Q: What is the target, and where does the binder sit?

A: It is a DUF4468 domain-containing protein from Coprobacter, possibly just one domain of it. The site spans loops, strands and helices, with aromatic side chains and many charged ones. The minibinder has 65 residues and meets it with two helices.

Q: Here is the target: MKKALFICGFLMLVMSSFSQKEVEFFLQSNGSFLTADSSDYVVVPFEGKTASELYSMVKSNAMSLYRDPKEVMSEDENVAIKICELKNLDWKEGCIYAYYDYYGDCSFLFQFKDGKIKVDAPSVSNQVYDKESKSYKSFYFHVRSLFTREGTVKPRKLKHKLRIEDSINYPINYLLGFYQKNTDKDNNW

And the starting binder: PTLLEILWDVHDGLDNRVYDLSDQAMAMEARGDDEADIEAVKALIQRLFKQRNAVLQQIYDLEQQ

In silico complex, binder last:
């Protein structure tokens, strides 16, 4: 819904509220993902929705997000959806003159109960192709170059870390319905 | 300093050098410097990137002991 002139300022406040409800997982130096409070899952409230409605929503969003949903999705009807996909992580490690095309098997798990969805922290279970060695390496093998020994991100690597996190967080929040601007006109067909 | 600490210092030095040379090559391209000189810098970047990754492999192997 875009009510630009009438509620432009109000819409900004509402969109800010939606942003605070978004799920954010952050890449760690060991290649895992955690929330800001170091949890490996989030429970997202959906007041007034049944488990069946929430399951149907995530499934519908997966049908619109993925080219071949059957190839990536495993389901326990009304209980859980697991999405496993090979993603280009859009990571250039090093510089524009020397980098890797990083592909990783990403796993997302959604579990449904009345009024809420539990979202497990995503995982990347291997494999990044290393053109130099002509072999696959574990995801965290190169993740370590993003961080100091103390586990903080290197300033020069911050954009790379953020790109990886965006590539992981975007599909999660899309599936949860936070990125769909659901206008009645778009759904009235 | 431990061997692992030495390897991380070497890795980080190579990594920083790769970034510095990348900035240099981009500046050379923007100035229109001689193409052979630019290609020499790019070749050095590739060698240092390989060396950095070899050091990273040594770190990984050491940690698996």
């Amino acid at each position: 819904m875009k009510k630009a002139l009438f509620i432009c300022g109000f819409l900004m406040l509402v969109m800010s509220s939606f942003s605070q409800k978004e799920v954010e997982f952050f890449l760690q130096s060991n290649g895992s993902f955690l929330t800001a409070d170091s949890s490996d899952y989030v429970v997202v409230p959906f007041e007034g929705k049944t488990a069946s409605e929430l399951y149907s929503m995530v499934k519908s969003n997966a049908m619109s997000l993925y080219r071949d949903p059957k190839e990536v999705m495993s389901e326990d009807e009304n209980v859980a959806i697991k999405i496993c996909e090979l993603k280009n992580l859009d990571w250039k490690e090093g510089c524009i003159y020397a980098y890797y095309d990083y592909y990783g098997d990403c796993s997302f798990l959604f579990q449904f109960k009345d009024g809420k969805i539990k979202v497990d922290a995503p995982s990347v279970s291997n494999q990044v192709y290393d053109k130099e060695s002509k072999s696959y390496k574990s995801f965290y093998f190169h993740v370590r170059s993003l961080f100091t020994r103390e586990g903080t991100v290197k300033p020069r690597k911050l954009k790379h870390k953020l790109r990886i996190e965006d590539s992981i967080n975007y599909p999660i929040n899309y599936l949860l319905g936070f990125y769909q601007k659901n206008t009645d006109k778009d759904n009235n067909w | 300093p431990t061997l692992l600490e030495i390897l991380w210092d070497v890795h980080d030095g190579l990594d920083n050098r790769v970034y510095d040379l990348s900035d240099q090559a981009m500046a050379m391209e923007a100035r229109g410097d001689d193409e052979a000189d630019i290609e020499a810098v790019k070749a050095l970047i590739q060698r240092l990137f390989k060396q950095r990754n070899a050091v990273l492999q040594q770190i990984y192997d050491l940690e698996q002991q």

How should I read the comparisons?

A: The structures and binding effects are computed, not measured, and may be mistaken. Each candidate makes one swap in the binder and is compared with the template, the best design so far.

Q: True or false: with E29K, the binder is predicted to bind less well than the template.

A: False; it is predicted to bind about as well. E29, on the binder's first helix, hydrogen-bonds to the target's Y97 and rests against it. Lysine finds no lasting partner, and binder S22 also leaves Y97. These losses cost little here, and the template stays.

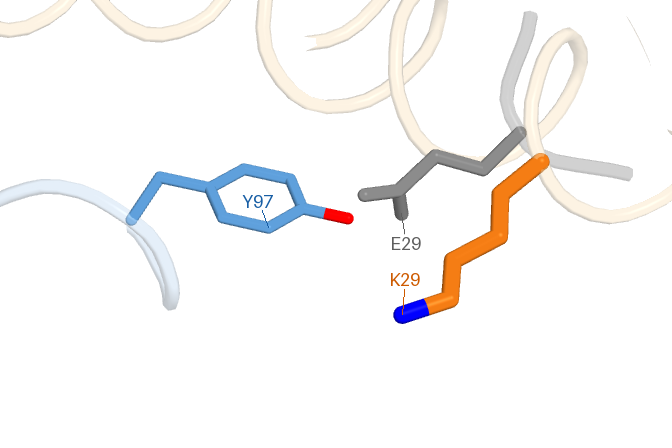
Binder swap E29K beside target Y97, with the old side chain gray, the new one orange and target residues blue. Dashes in these pictures mark polar contacts in a single prediction; a bond that most other predictions lack is treated as absent in the text.

Q: Does R52K weaken or strengthen the binder's modelled grip?

A: Neither; the modelled grip is essentially unchanged. On the binder's second helix, lysine keeps arginine's salt bridge to target E93 and no longer sits near the like-charged target K157. Either positive side chain seems to serve in this setting, and arginine stays.

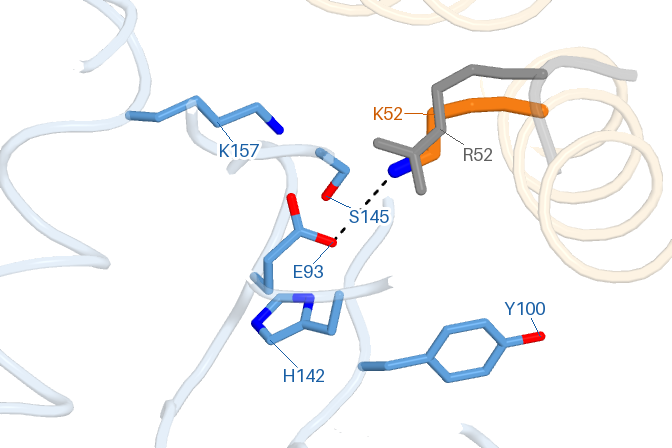
Binder swap R52K with target E93, Y100, H142, S145 and K157.

Q: Is F49Y expected to enhance or reduce affinity?

A: It is expected to do neither. Binder F49, on the second helix, lies against the target's strand residues A98, Y99 and Y100. Tyrosine preserves that packing, reaches target G94 and hydrogen-bonds to target E93. The hydroxyl may only be trading bonds to water for bonds to protein, and the swap is not kept.

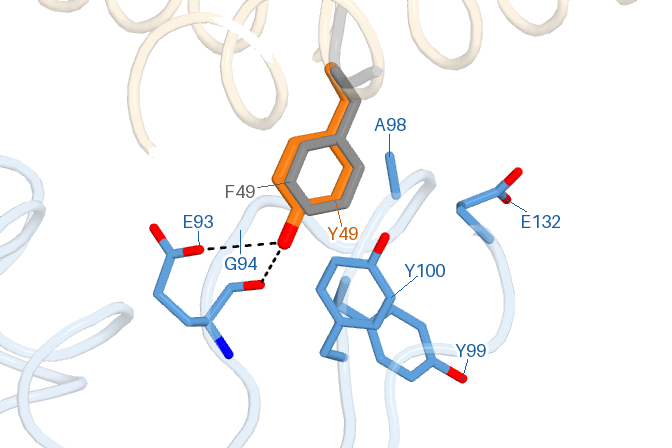
Binder swap F49Y with target E93, G94, A98, Y99, Y100 and E132.

Q: I need a binder at least as good as the template. Does F49H clear that bar?

A: No, its predicted binding falls short. Histidine still meets target A98 and Y99 but loses Y100, and the salt bridge from binder E63 to target R144 also goes. Since phenylalanine and tyrosine both serve, this spot probably suits a larger, less polar ring.

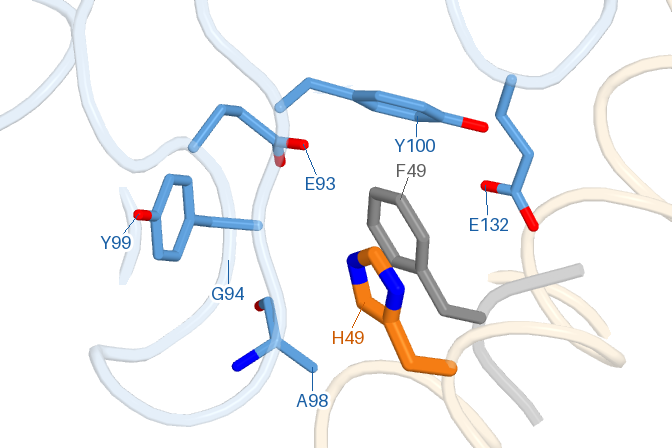
Binder swap F49H with target E93, G94, A98, Y99, Y100 and E132.

Q: I'm deciding whether to order Y60S. Is its predicted binding better or worse?

A: Neither; it is about the same. Binder Y60, late in the second helix, leans on target Y140 and F141, whereas serine only grazes F141. Binder V18 picks up target C95, which may compensate, but the ring looks dispensable in this template. Tyrosine stays.

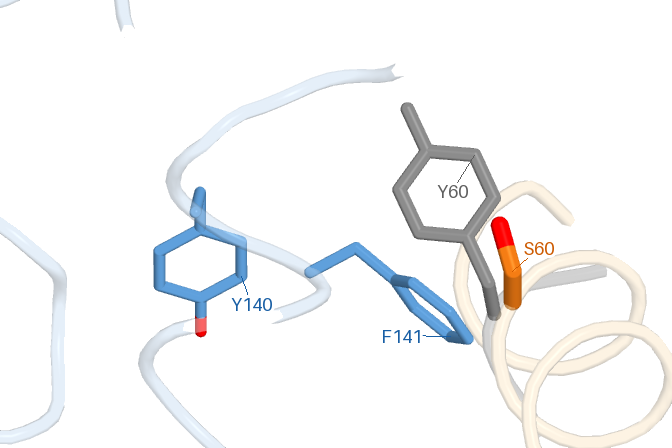
Binder swap Y60S with target Y140 and F141.

Q: True or false: Q57E lowers predicted binding.

A: False; predicted binding holds level. Binder Q57, on the second helix, hydrogen-bonds to target K137 and touches F141. Glutamate turns the K137 contact into a salt bridge but gives up F141. The exchange appears even, so the template is unchanged.

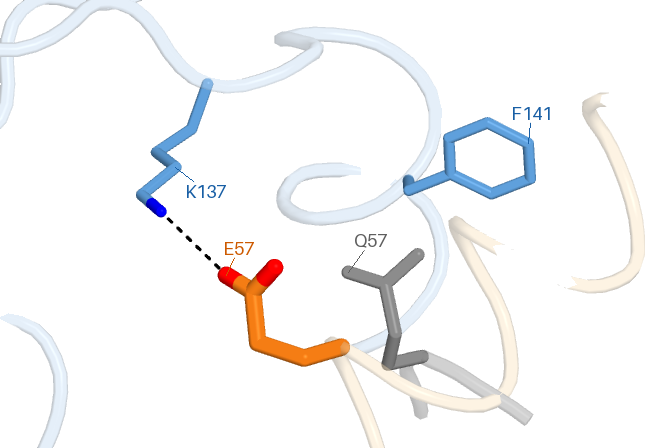
Binder swap Q57E with target K137 and F141.

Q: Does H11Y loosen or tighten the predicted hold on the target?

A: It tightens the predicted hold, and this candidate becomes the template. H11, on the binder's first helix, rests against S145 in a target helix. Tyrosine keeps that contact and adds a hydrogen bond to the serine, while binder W8 also settles against it. The longer side chain plausibly fits this patch more closely. The salt bridge from binder K50 to target E132 is lost, as in several earlier candidates, so it seems inessential.

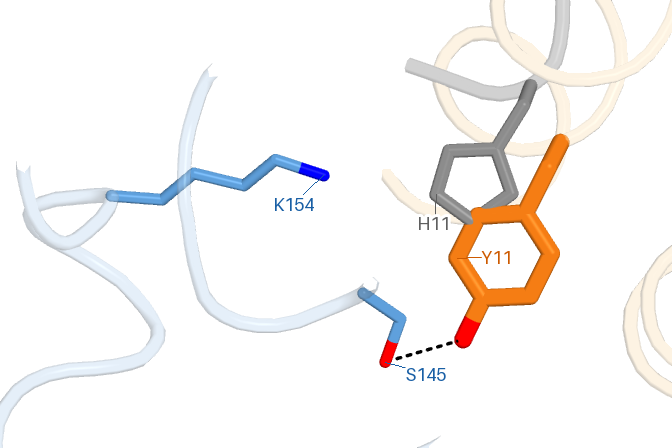
Binder swap H11Y with target S145 and K154.

Q: With Y11 in place, is R52K expected to raise or lower affinity?

A: It is expected to lower it. Both arginine and lysine form the salt bridge to target E93, and both now sit near target K157, so the contacts don't explain the drop. A swap that is neutral in one template can cost something in another. Arginine stays.

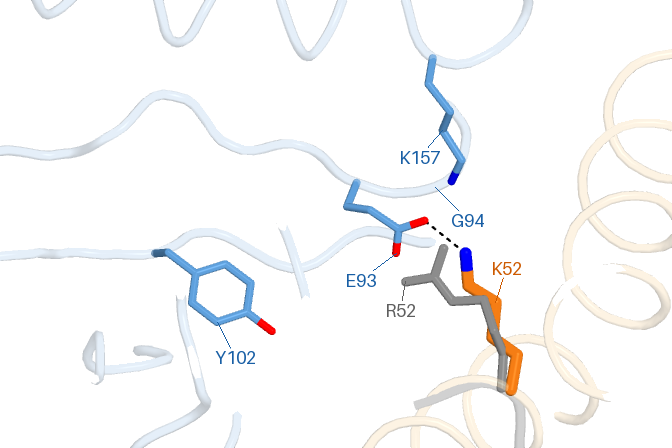
Binder swap R52K with target E93, G94, Y102 and K157.

Q: Does S22V at least match the template?

A: No, its predicted binding falls far short. S22, on the binder's first helix, fits against C95 and Y97 in a target loop. Valine keeps only C95, and binder Q46 loses its hydrogen bond to the Y97 backbone. The branched side chain may crowd the loop, and new salt bridges to target R149 and K154 don't make up the loss.

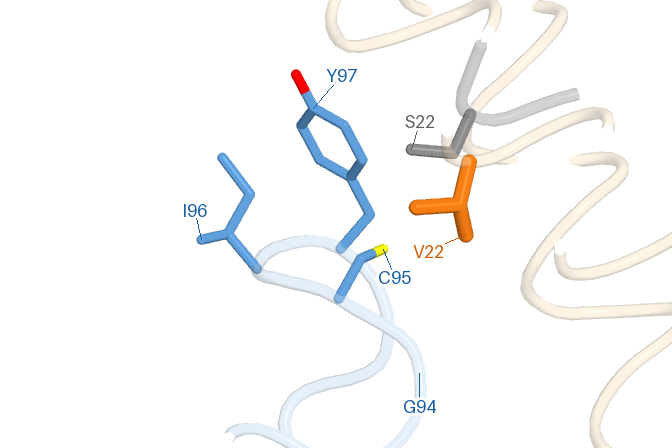
Binder swap S22V with target G94, C95, I96 and Y97.

Q: If I order Q46Y, should I expect better or worse binding?

A: Worse; predicted binding drops. From the binder's second helix, the amide of Q46 hydrogen-bonds to the backbone of target Y97. Tyrosine loses that bond and only brushes target A98. A flexible polar side chain seems better suited to reaching this backbone than a bulky ring.

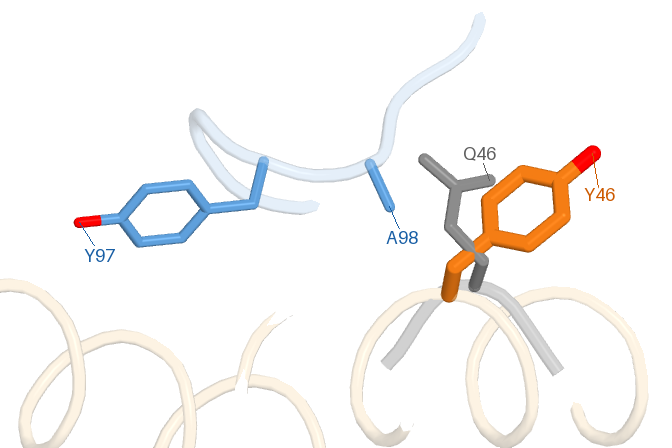
Binder swap Q46Y with target Y97 and A98.

Q: True or false: with I45N, the binder is expected to bind less well than the template.

A: True, and by a wide margin. Binder I45, on the second helix, gives target Y97 a nonpolar surface to lie on. Asparagine touches target C95 instead, and binder S22, M26 and Q46 lose contacts with Y97 too. The likely reading is that isoleucine supports a shared seat for this tyrosine, which a polar side chain disrupts.

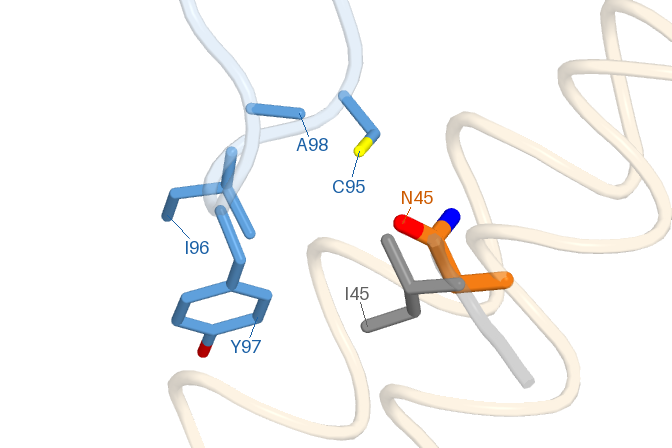
Binder swap I45N with target C95, I96, Y97 and A98.

Q: Does K42E strengthen or weaken the computed grip?

A: It weakens the computed grip. Binder K42, on the second helix, lies against target Y97, and so does glutamate, so the contacts alone give no reason. Lysine's longer hydrocarbon stretch or positive charge may suit the aromatic ring better.

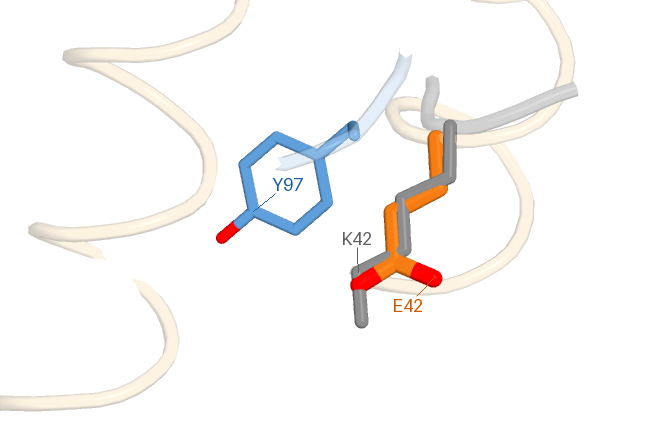
Binder swap K42E with target Y97.

Q: Is E29R expected to be affinity-enhancing or affinity-reducing?

A: It is expected to be strongly reducing. Arginine still hydrogen-bonds to target Y97 but no longer packs against it as glutamate does, and binder S22 and M26 lose their packing on it too. Lysine is tolerated here in the starting binder, so positive charge alone is a poor explanation. Arginine's bulky tip may displace the ring, though the templates also differ.

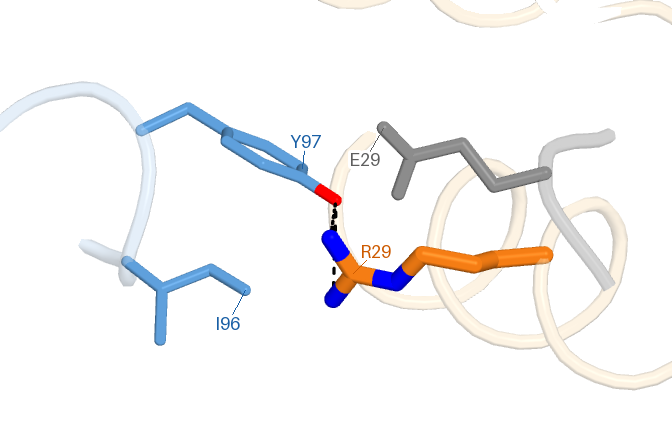
Binder swap E29R with target I96 and Y97.

Q: Does L56Q clear the bar the template sets?

A: Yes, it is predicted to surpass it, and it becomes the new template, keeping Y11. On the binder's second helix, leucine and glutamine both lie against target F141. The new contacts are elsewhere: binder V18 meets target C95, and binder N53 meets target E132. Glutamine may let the helices settle a little differently, but its own contact doesn't explain the gain.

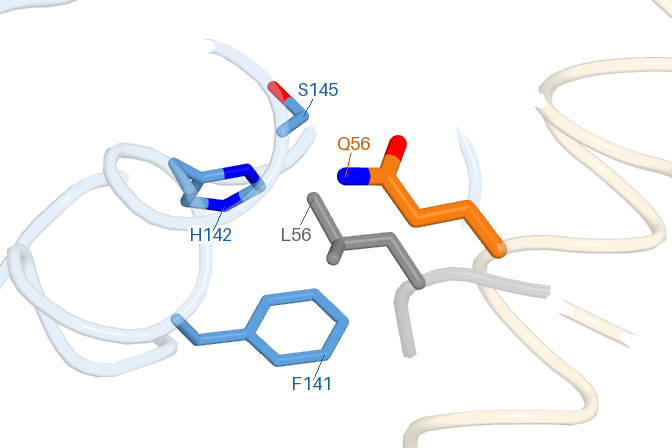
Binder swap L56Q with target F141, H142 and S145.

Q: Would ordering Y60E get me better or worse predicted binding?

A: Worse; predicted binding declines. In this template binder Y60 rests on target K137 and F141. Glutamate keeps only F141, binder Q57 loses its hydrogen bond to K137, and binder D23 loses its salt bridge to target R156. Serine is tolerated in the starting binder, so the cost may come from the added charge or the changed template, rather than simply from losing the ring.

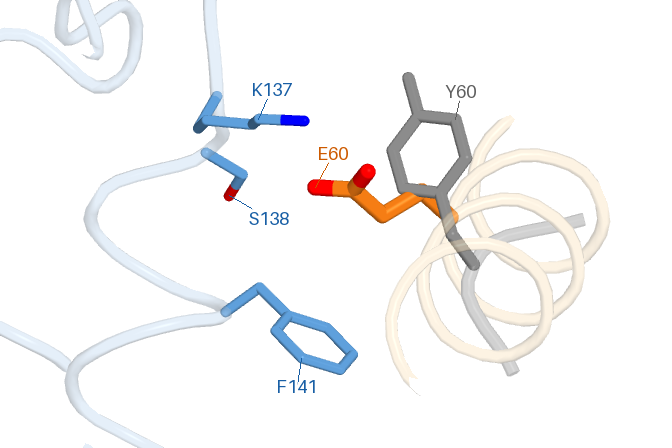
Binder swap Y60E with target K137, S138 and F141.

Q: True or false: K42N leaves the binder with weaker predicted binding than the template.

A: True; predicted binding is far weaker. Unlike lysine, asparagine hardly reaches target Y97. Binder M26 loses its packing and backbone hydrogen bond there, and binder Y19 loses its bond to target H160. Added contacts near target F141 don't compensate. Together with K42E, this suggests that position 42 needs length to cover the ring.

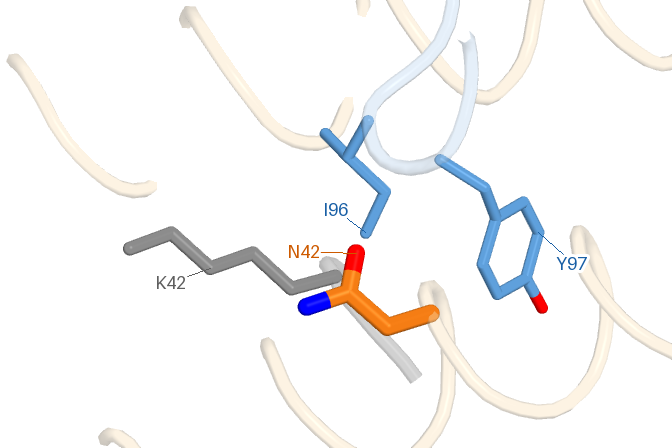
Binder swap K42N with target I96 and Y97.

Q: Does S22P weaken or strengthen the modelled hold?

A: It weakens the modelled hold. Proline keeps serine's contacts with target C95 and Y97, but nearby binder residues lose theirs: V18 with target C95, Y19 its hydrogen bond to target K157, and D23 its salt bridge to target R156. Proline lacks the backbone hydrogen a helix needs and may distort this one. Like valine, it is also bulkier than serine close to the backbone.

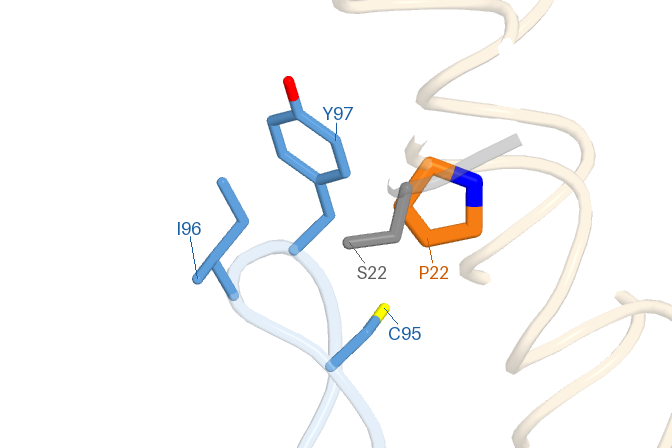
Binder swap S22P with target C95, I96 and Y97.

Q: Which design is best overall?

A: The one carrying H11Y and L56Q, which is predicted to bind far better than the start, with a confidently modelled interface. In that model binder Y11 still rests on target S145, though without the hydrogen bond.

Its sequence is: PTLLEILWDVYDGLDNRVYDLSDQAMAMEARGDDEADIEAVKALIQRLFKQRNAVQQQIYDLEQQ

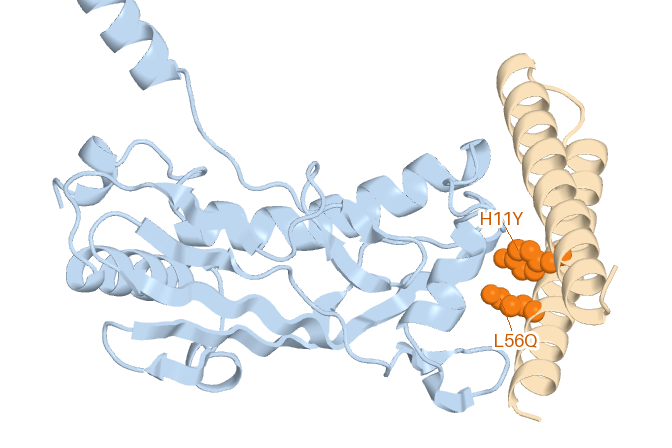
The final complex, with the target pale blue, the binder pale orange and the side chains changed by H11Y and L56Q as orange spheres.

Q: What does this target want from a binder?

A: Above all, the predictions favor a snug seat for target Y97, built from both binder helices. That means a small serine at 22, nonpolar I45, long K42, and Q46 to reach the target's backbone, with M26 and E29 alongside. Every large predicted loss disturbs this cluster.

Elsewhere on the binder, they favor phenylalanine or tyrosine at 49 against the target's strand, arginine at 52 for target E93, tyrosine at 11 against target S145, and glutamine at 56 beside target F141. Binder Y19 and the acidic residues facing the target's lysines and arginines also contribute contacts, but are untested. Positions 57 and 60 show some tolerance in the starting binder.

The swaps to avoid, by these predictions, are valine or proline at 22, arginine at 29, shorter side chains at 42, asparagine at 45, tyrosine at 46, histidine at 49 and, in the improved templates, lysine at 52 and glutamate at 60. Extra polar contacts elsewhere are not predicted to repay a loosened hold on target Y97.